Nanobody designs against a DUF3471 domain-containing protein

The target is a DUF3471 domain-containing protein from Trichocoleus.

Target sequence: MISNSEHDVNDIGLHLLEPRYLLAKHHPPRQRQAIPVDPNLFDAYVGRYELAPDFILTITKEHDRLYAQATGQSQVELFAETETQFFITEVDVQITFVRDPQGHVKHLILHQAGQDLTAPKLNQDTEL

Starting nanobody, numbered sequentially along the chain: EVQLVESGGGLVQAGGSLRLSCVASGIILELHIMAWYRQPPGNERDWVATIYGVLLGYADSVKGRFTVSRDNAKNTLYLQMNSLEPEDTATYYCWDYENQIWGQGTLVTVSS

The two are predicted to dock like this:
């Protein structure tokens, strides 16, 4: 039995990601279910977001899928709960992309362990 | 009052391993963005690794060799350093982003 899901993994780092865990279904993420979302919405989400100095979350799109990658880590897939709210199956983390009235995204909010962190989207023009 | 106290530094031969500790008081480490930085002799401080909840980040120079972790019961942050190279010689600091507080540092010297 892959038991899930009653466990919250936020107390320990990612070393609990054992290959012998058969499927994330053992832990349906606390009632979270992926929905299909128009992948054309993902283009606005792509970019680099500053979680803290030197600690960047990079959002990429490949085909119709959205991925997140923290600095120095492997990428993980993001699954939509809504058009703007996504979750990760490997750990209990959710991301909200905040769209302005024109549909542009200037920041995301990262949710974990009852805390929210606003991460501004980094601008290519800030590089000189 | 927030305090961060690093320990575990020392002299080690290239290829060796060390584990650094950062004991925190005045905060609950689990709820803060915590990082390791290092300052090589005569150089500026460089980012090494960050931990925030279950999220981890690493500088390219240490990826695959260093591991940041946390023991919540001991309110202690760790940096496991493996396959050490002379270029890893530095004073290592832990850092609490939210309070902008540094520890005093612990010196690591890697000899060839």
């Amino acid at each position: 039995m892959i038991s899930n899901s009653e466990h919250d993994v936020n107390d320990i780092g990612l070393h609990l990601l054992e290959p012998r865990y058969l499927l994330a279904k053992h832990h349906p993420p606390r009632q979270r279910q992926a929905i299909p979302v128009d992948p054309n919405l993902f283009d606005a989400y792509v970019g680099r977001y500053e979680l803290a100095p030197d600690f960047i979350l990079t959002i990429t799109k490949e085909h119709d899928r959205l991925y997140a990658q923290a600095t120095g880590q492997s990428q993980v897939e993001l699954f939509a709960e809504t058009e703007t709210q996504f979750f990760i199956t490997e750990v209990d983390v959710q991301i909200t992309f905040v769209r302005d009235p024109q549909g542009h995204v200037k920041h995301l909010i990262l949710h974990q362990a009852g805390q929210d962190l606003t991460a501004p989207k980094l601008n290519q023009d800030t590089e000189l | 009052e927030v305090q961060l106290v690093e320990s575990g530094g020392g002299l080690v031969q290239a290829g060796g391993s060390l584990r650094l500790s950062c004991v925190a008081s005045g905060i609950i480490l689990e709820l803060h963005i915590m990082a390791w930085y290092r300052q090589p002799p005569g150089n500026e401080r460089d980012w090494v690794a960050t931990i925030y909840g279950v999220l981890l980040g690493y500088a390219d120079s240490v990826k695959g060799r260093f591991t940041v972790s946390r023991d919540n019961a001991k309110n202690t942050l760790y940096l496991q350093m493996n396959s050490l190279e002379p270029e890893d010689t530095a004073t290592y600091y832990c850092w609490d982003y939210e309070n902008q507080i540094w520890g005093q540092g612990t010196l690591v010297t890697v000899s060839s």

All structures and binding effects here are model predictions, and experiments might show otherwise.

Design 1 edits the nanobody from E to P at position 30, V to F at 54 and G to D at 57. It is predicted to associate far less readily than the starting sequence, the current lead. In the lead, binder V54 in CDR2 rests against target V91 and makes a backbone hydrogen bond to target Q112, G57 grazes the target, and E30 has no steady contact. The variant has no reliable pose, so crowding by the larger side chains is only a guess.

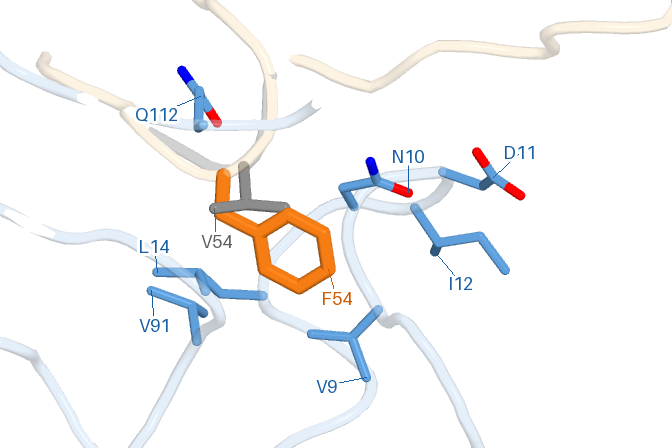
V to F at 54, overlaid on the earlier pose near target V91 and Q112, with the old side chain gray, the new one orange and target residues blue. Only one of the repeated predictions is pictured each time, with dashes for its possible hydrogen bonds; some don't hold up in repeat predictions, and the text doesn't count them.

Design 2 makes T to S at position 50 and Y to Q at 58, both in CDR2. Predicted affinity stands above that of the current lead. Binder S50 still touches target F55. Binder Q58 keeps the backbone-to-backbone hydrogen bond with target T71 and adds packing and a hydrogen bond at the backbone of target G72, which may suit a slim, polar side chain. The pose shifts, bringing binder I33 against target F55 and binder L56 against target Q73. Both edits carry forward.

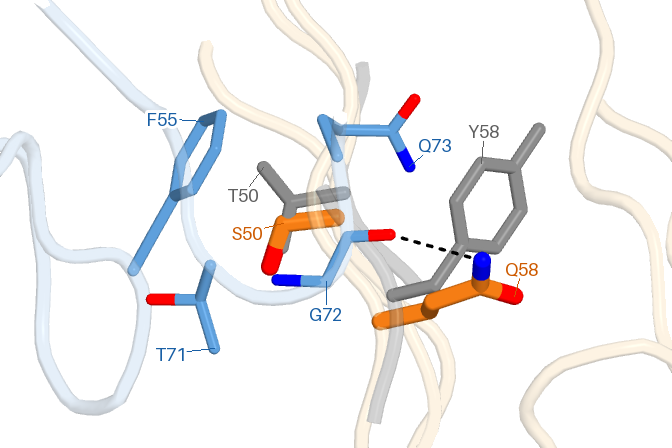
Y to Q at 58 and T to S at 50, with target F55, T71, G72 and Q73.

Design 3 makes I to L at position 33, L to F at 56 and G to K at 57. The edits are predicted to weaken affinity sharply. In the current lead, binder I33 in CDR1 contacts target A52, F55 and L117, and binder L56 contacts target Q73. No dependable pose emerges. Lysine may not fit where glycine lay close to the target, but no edit is isolated.

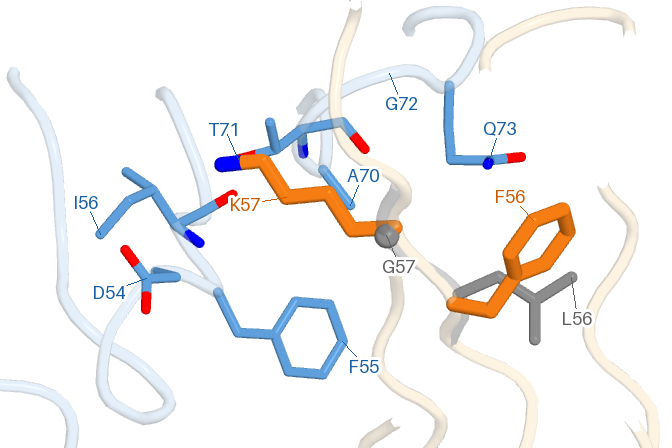
L to F at 56 and G to K at 57, overlaid on the earlier pose near target F55, T71 and Q73.

Design 4 makes L to M at position 31, L to F at 55 and Y to T at 97. In the model, it seems to bind far less strongly than the current lead. Binder M31 stays on target Q115, adding a backbone hydrogen bond, and the ring at binder 55 reaches beyond target L110 to L57, V93 and Q112. However, binder T97 in CDR3 loses the tyrosine's hold on target A52 and P53. The pose shifts, and binder Y37, Q58 and W95 lose contacts with target D54, G72 and P53 respectively. Local gains apparently fail to offset these losses.

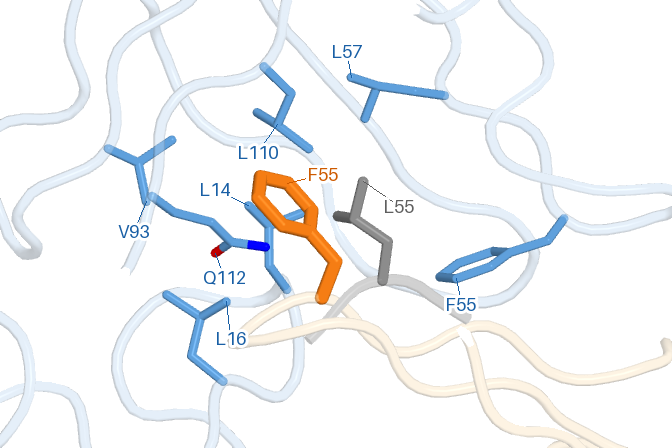
L to F at 55, with target L57, V93, L110 and Q112.

Design 5 makes I to V at position 33, L to I at 55 and Y to K at 97. It is predicted to associate more readily than the current lead. Binder V33 gives up target A52 but keeps F55 and L117. Binder I55 extends its contact from target L110 to F55 and V93, suggesting that a compact, branched side chain suits this hydrophobic patch. Binder K97 trades packing on target P53 for a hydrogen bond to the backbone of L51, while staying against A52. Binder W47 gains target F55, and binder L56 slips off Q73. All three edits carry forward, with the credit unresolved.

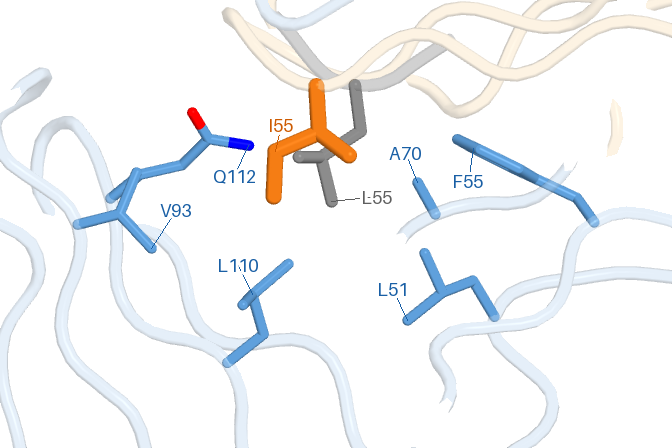
L to I at 55, with target F55, V93 and L110.

Design 6 makes G to A at position 53, V to L at 54 and G to N at 57. Predicted affinity stands far below that of the current lead. The two binder glycines only brush the target, and V54 sits against target V91. The model cannot place the variant with confidence. Glycine permits backbone angles that other residues resist, so replacing two may distort CDR2.

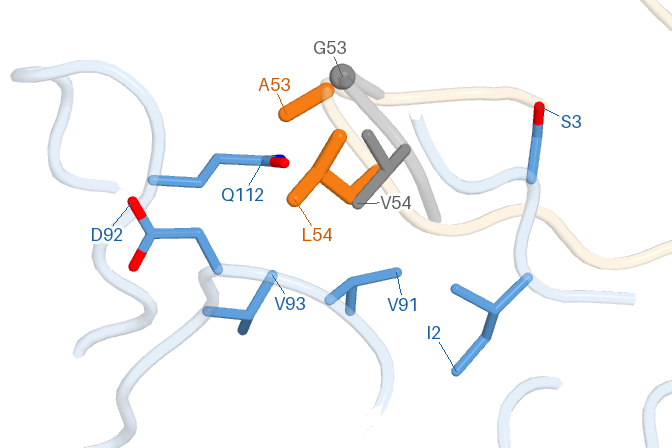
V to L at 54 and G to A at 53, overlaid on the earlier pose near target V91, V93 and Q112.

Design 7 makes Y to L at position 52, V to L at 54 and Q to M at 58. The edits are expected to weaken affinity greatly. In the current lead, binder Y52 lies across target L110, Q112 and L117, with a backbone hydrogen bond to Q112. The variant's pose is uncertain. Leucine may cover less of that surface, and methionine lacks glutamine's amide for bonding to target G72.

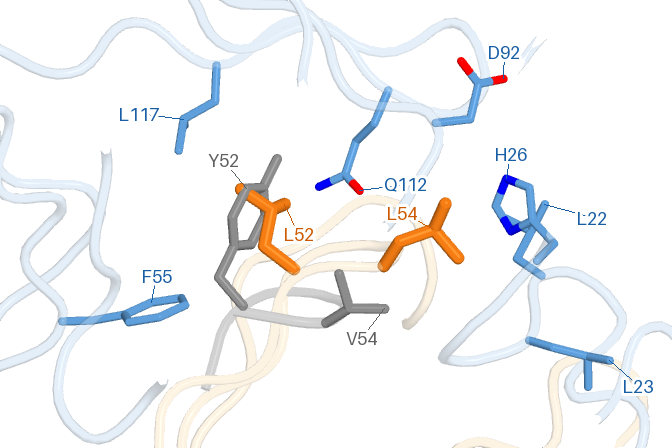
Y to L at 52 and V to L at 54, with target F55, Q112 and L117.

Design 8 makes Y to S at position 52, Q to T at 58 and K to Y at 97. In the model, it seems to bind much less strongly than the current lead, and has no trustworthy pose. Serine probably cannot replace the ring's packing on target L110 and L117, and threonine may fall short of target G72. Binder Y97 worked in earlier leads, making it a weaker suspect.

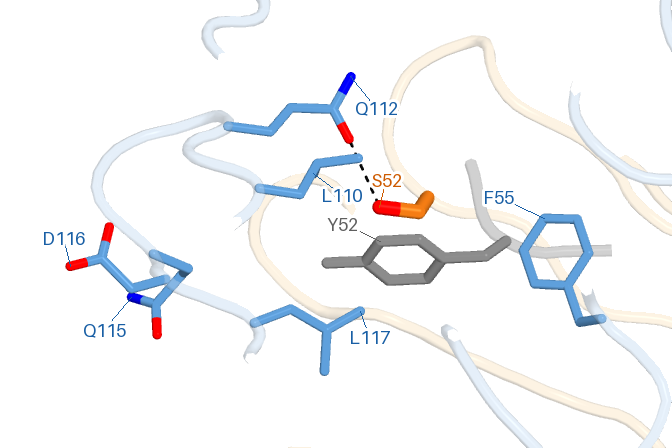
Y to S at 52, with target L110, Q112 and L117.

Design 9 makes V to Y at position 33, I to F at 55 and Q to T at 58. It is predicted to associate far less readily than the current lead. Binder V33 and I55 both touch target F55 in the lead, and two aromatic replacements could crowd that ring. Without a reliable pose, this remains an inference.

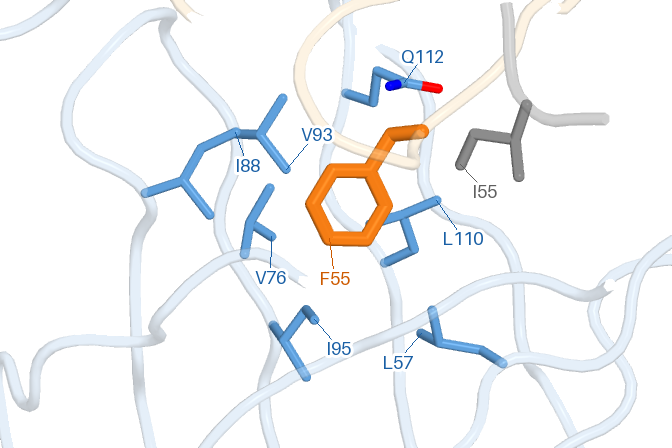
I to F at 55, with target L57, V93 and L110.

Design 10 makes S to W at position 50 and V to T at 54. Predicted affinity stands far below that of the current lead, with no settled pose. Tryptophan may overfill the space between binder position 50 and target F55. Threonine keeps valine's shape but brings a hydroxyl to a nonpolar contact with target V91. Either could be costly.

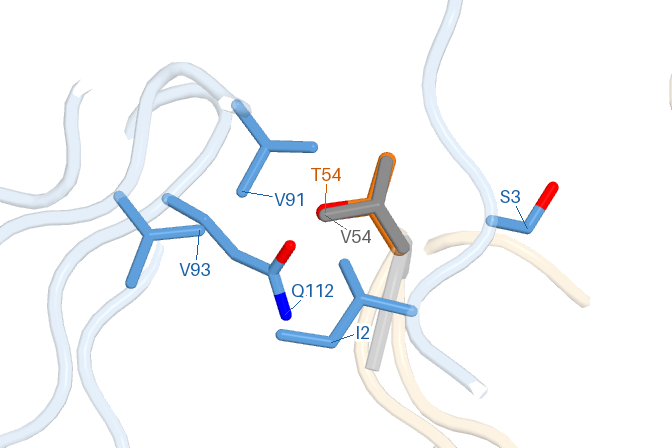
V to T at 54, overlaid on the earlier pose near target V91, V93 and Q112.

Design 11 makes Y to N at position 52, V to Q at 54 and I to Y at 55. The edits are predicted to weaken affinity severely. In the current lead, these binder residues together cover target F55, V91, V93, L110 and L117. The variant cannot be placed reliably, plausibly because polar groups now face a largely hydrophobic surface.

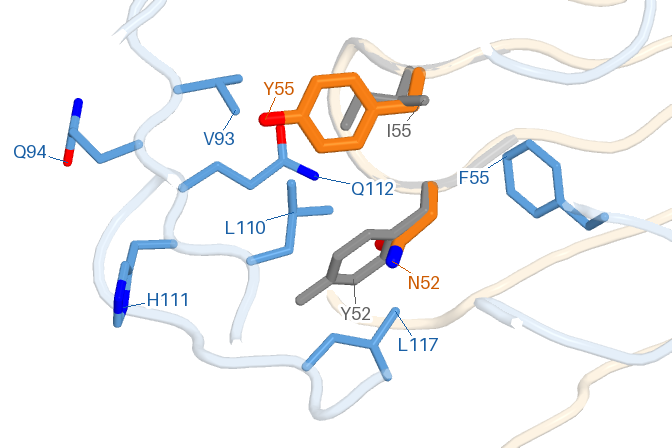
I to Y at 55 and Y to N at 52, overlaid on the earlier pose near target F55, V93, L110 and L117.

Design 12 makes S to T at position 50, Q to Y at 58 and E to Q at 98. In the model, it seems to bind far less strongly than the current lead, and its pose is unresolved. Binder E98 has no steady target contact to lose. The other edits reverse design 2, removing the glutamine that bonds to target G72, but the starting sequence docked with both, so contacts do not explain so large a drop.

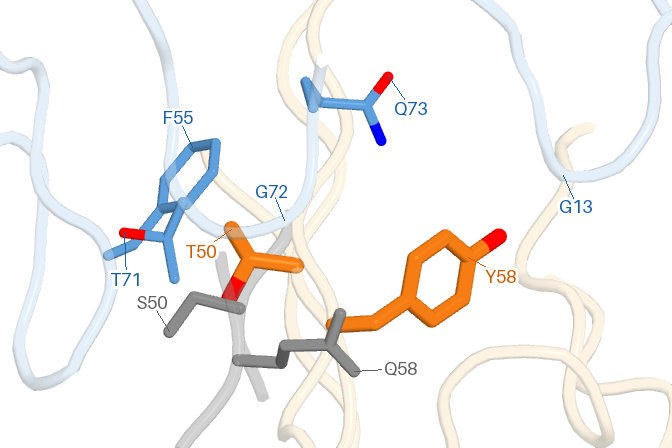
Q to Y at 58 and S to T at 50, with target F55, T71 and G72.

Design 13 makes G to T at position 57, W to D at 95 and K to I at 97. It is predicted to associate much less readily than the current lead. No credible pose remains. Aspartate removes the binder ring that rested on target P53, and isoleucine's side chain cannot hydrogen bond to target L51. CDR3 may lose its footing while threonine disturbs CDR2.

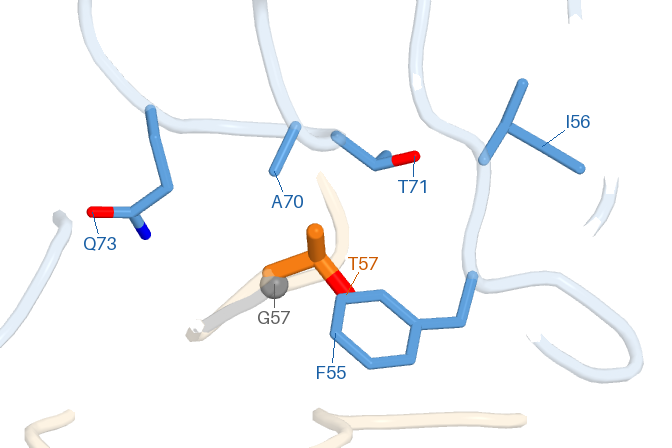
G to T at 57, overlaid on the earlier pose near target F55, T71 and Q73.

Design 14 makes V to I at position 33, S to T at 50 and Q to Y at 58. Predicted affinity stands far below that of the current lead, and the pose is uncertain. Only binder I55 and K97 now differ from the start, so their value appears to depend on the other positions. Perhaps binder I33, T50 and I55 together leave target F55 too little room.

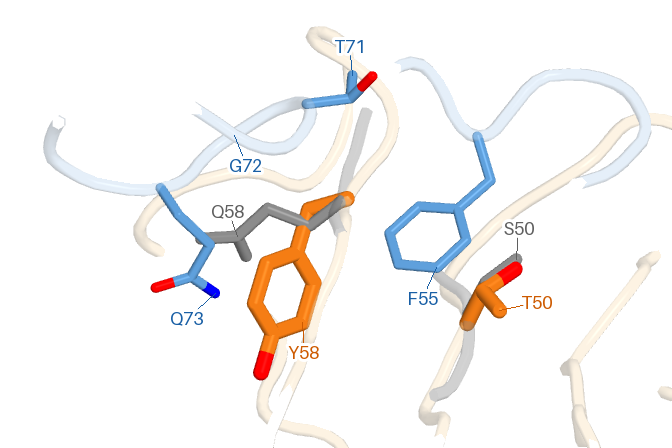
Q to Y at 58 and S to T at 50, with target F55, T71, G72 and Q73.

Design 15 makes L to A at position 56 and K to H at 97. The edits are predicted to weaken affinity relative to the current lead. Binder position 56 only skims the target either way. Binder H97 contacts target A52 and P53 but lacks lysine's hydrogen bond to L51. The pose shifts, costing binder Y37 its hydrogen bond to target D54 and binder W95 its contact with P53. These losses may account for the decline.

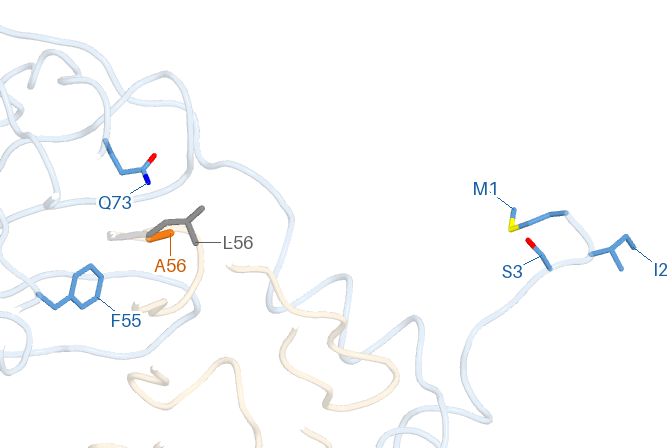
L to A at 56, with target F55 and Q73.

Design 16 makes I to L at position 55, G to E at 57 and K to R at 97. In the model, it seems to bind far less strongly than the current lead, with no dependable pose. Binder L55 was tolerated earlier, and arginine could still donate a hydrogen bond to target L51. Suspicion therefore falls on replacing binder G57, which lies close to target F55, T71 and Q73.

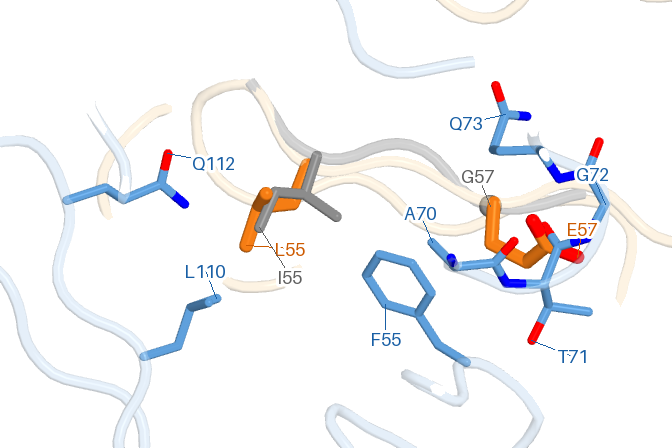
I to L at 55 and G to E at 57, overlaid on the earlier pose near target F55, T71, Q73 and L110.

Design 17 makes L to R at position 31, V to P at 54 and L to F at 56. It is predicted to associate more readily than the current lead. Binder R31 stays against target Q115. Binder P54 keeps target V91 and adds packing on V93 and Q112, perhaps because its compact ring fits and stiffens the loop. Binder F56 settles against target Q73, suggesting that it was not the main problem in design 3. Backbone hydrogen bonds from binder 52 and 54 to target Q112 disappear, as does the bond from binder Y37 to target D54, while binder E30 gains a backbone bond to Q112. All three edits are kept, though none is tested alone.

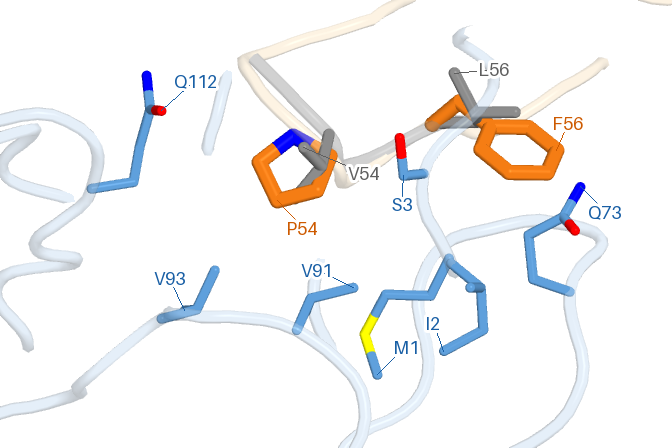
L to F at 56 and V to P at 54, with target Q73, V91, V93 and Q112.

Design 17 is the best overall, with a confidently modelled interface and predicted binding far stronger than at the start. It combines the edits of designs 2, 5 and 17.

Final sequence: EVQLVESGGGLVQAGGSLRLSCVASGIILERHVMAWYRQPPGNERDWVASIYGPIFGQADSVKGRFTVSRDNAKNTLYLQMNSLEPEDTATYYCWDKENQIWGQGTLVTVSS

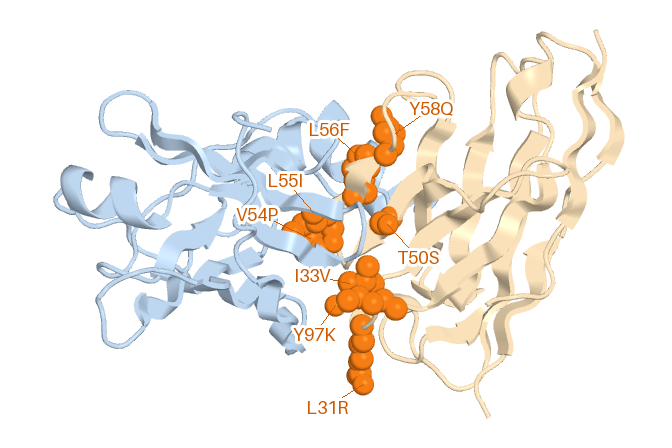
The whole final complex, with the target pale blue, the binder pale orange and side chains that differ from the start as orange spheres.

The predictions favor a binder that fits closely around target F55 and covers the hydrophobic patch of V91, V93, L110 and L117. On the binder, that means small V33 and S50 alongside framework W47, an aromatic Y52, and compact, nonpolar P54 and I55. Around this core, they favor binder F56 against target Q73, Q58 pairing its backbone with target T71, W95 on target P53, and K97 donating a hydrogen bond to the backbone of target L51. Binder E30 and R31 meet target Q112 and Q115.

The predictions disfavor aromatic rings at binder 33, 50 or 55, smaller residues at 52, larger or polar ones at 54, and the pairing of T50 with Y58 once I55 and K97 are present. They also favor keeping binder G57, since every design replacing it loses its pose. Because edits always come in groups, these preferences describe combinations more securely than single residues.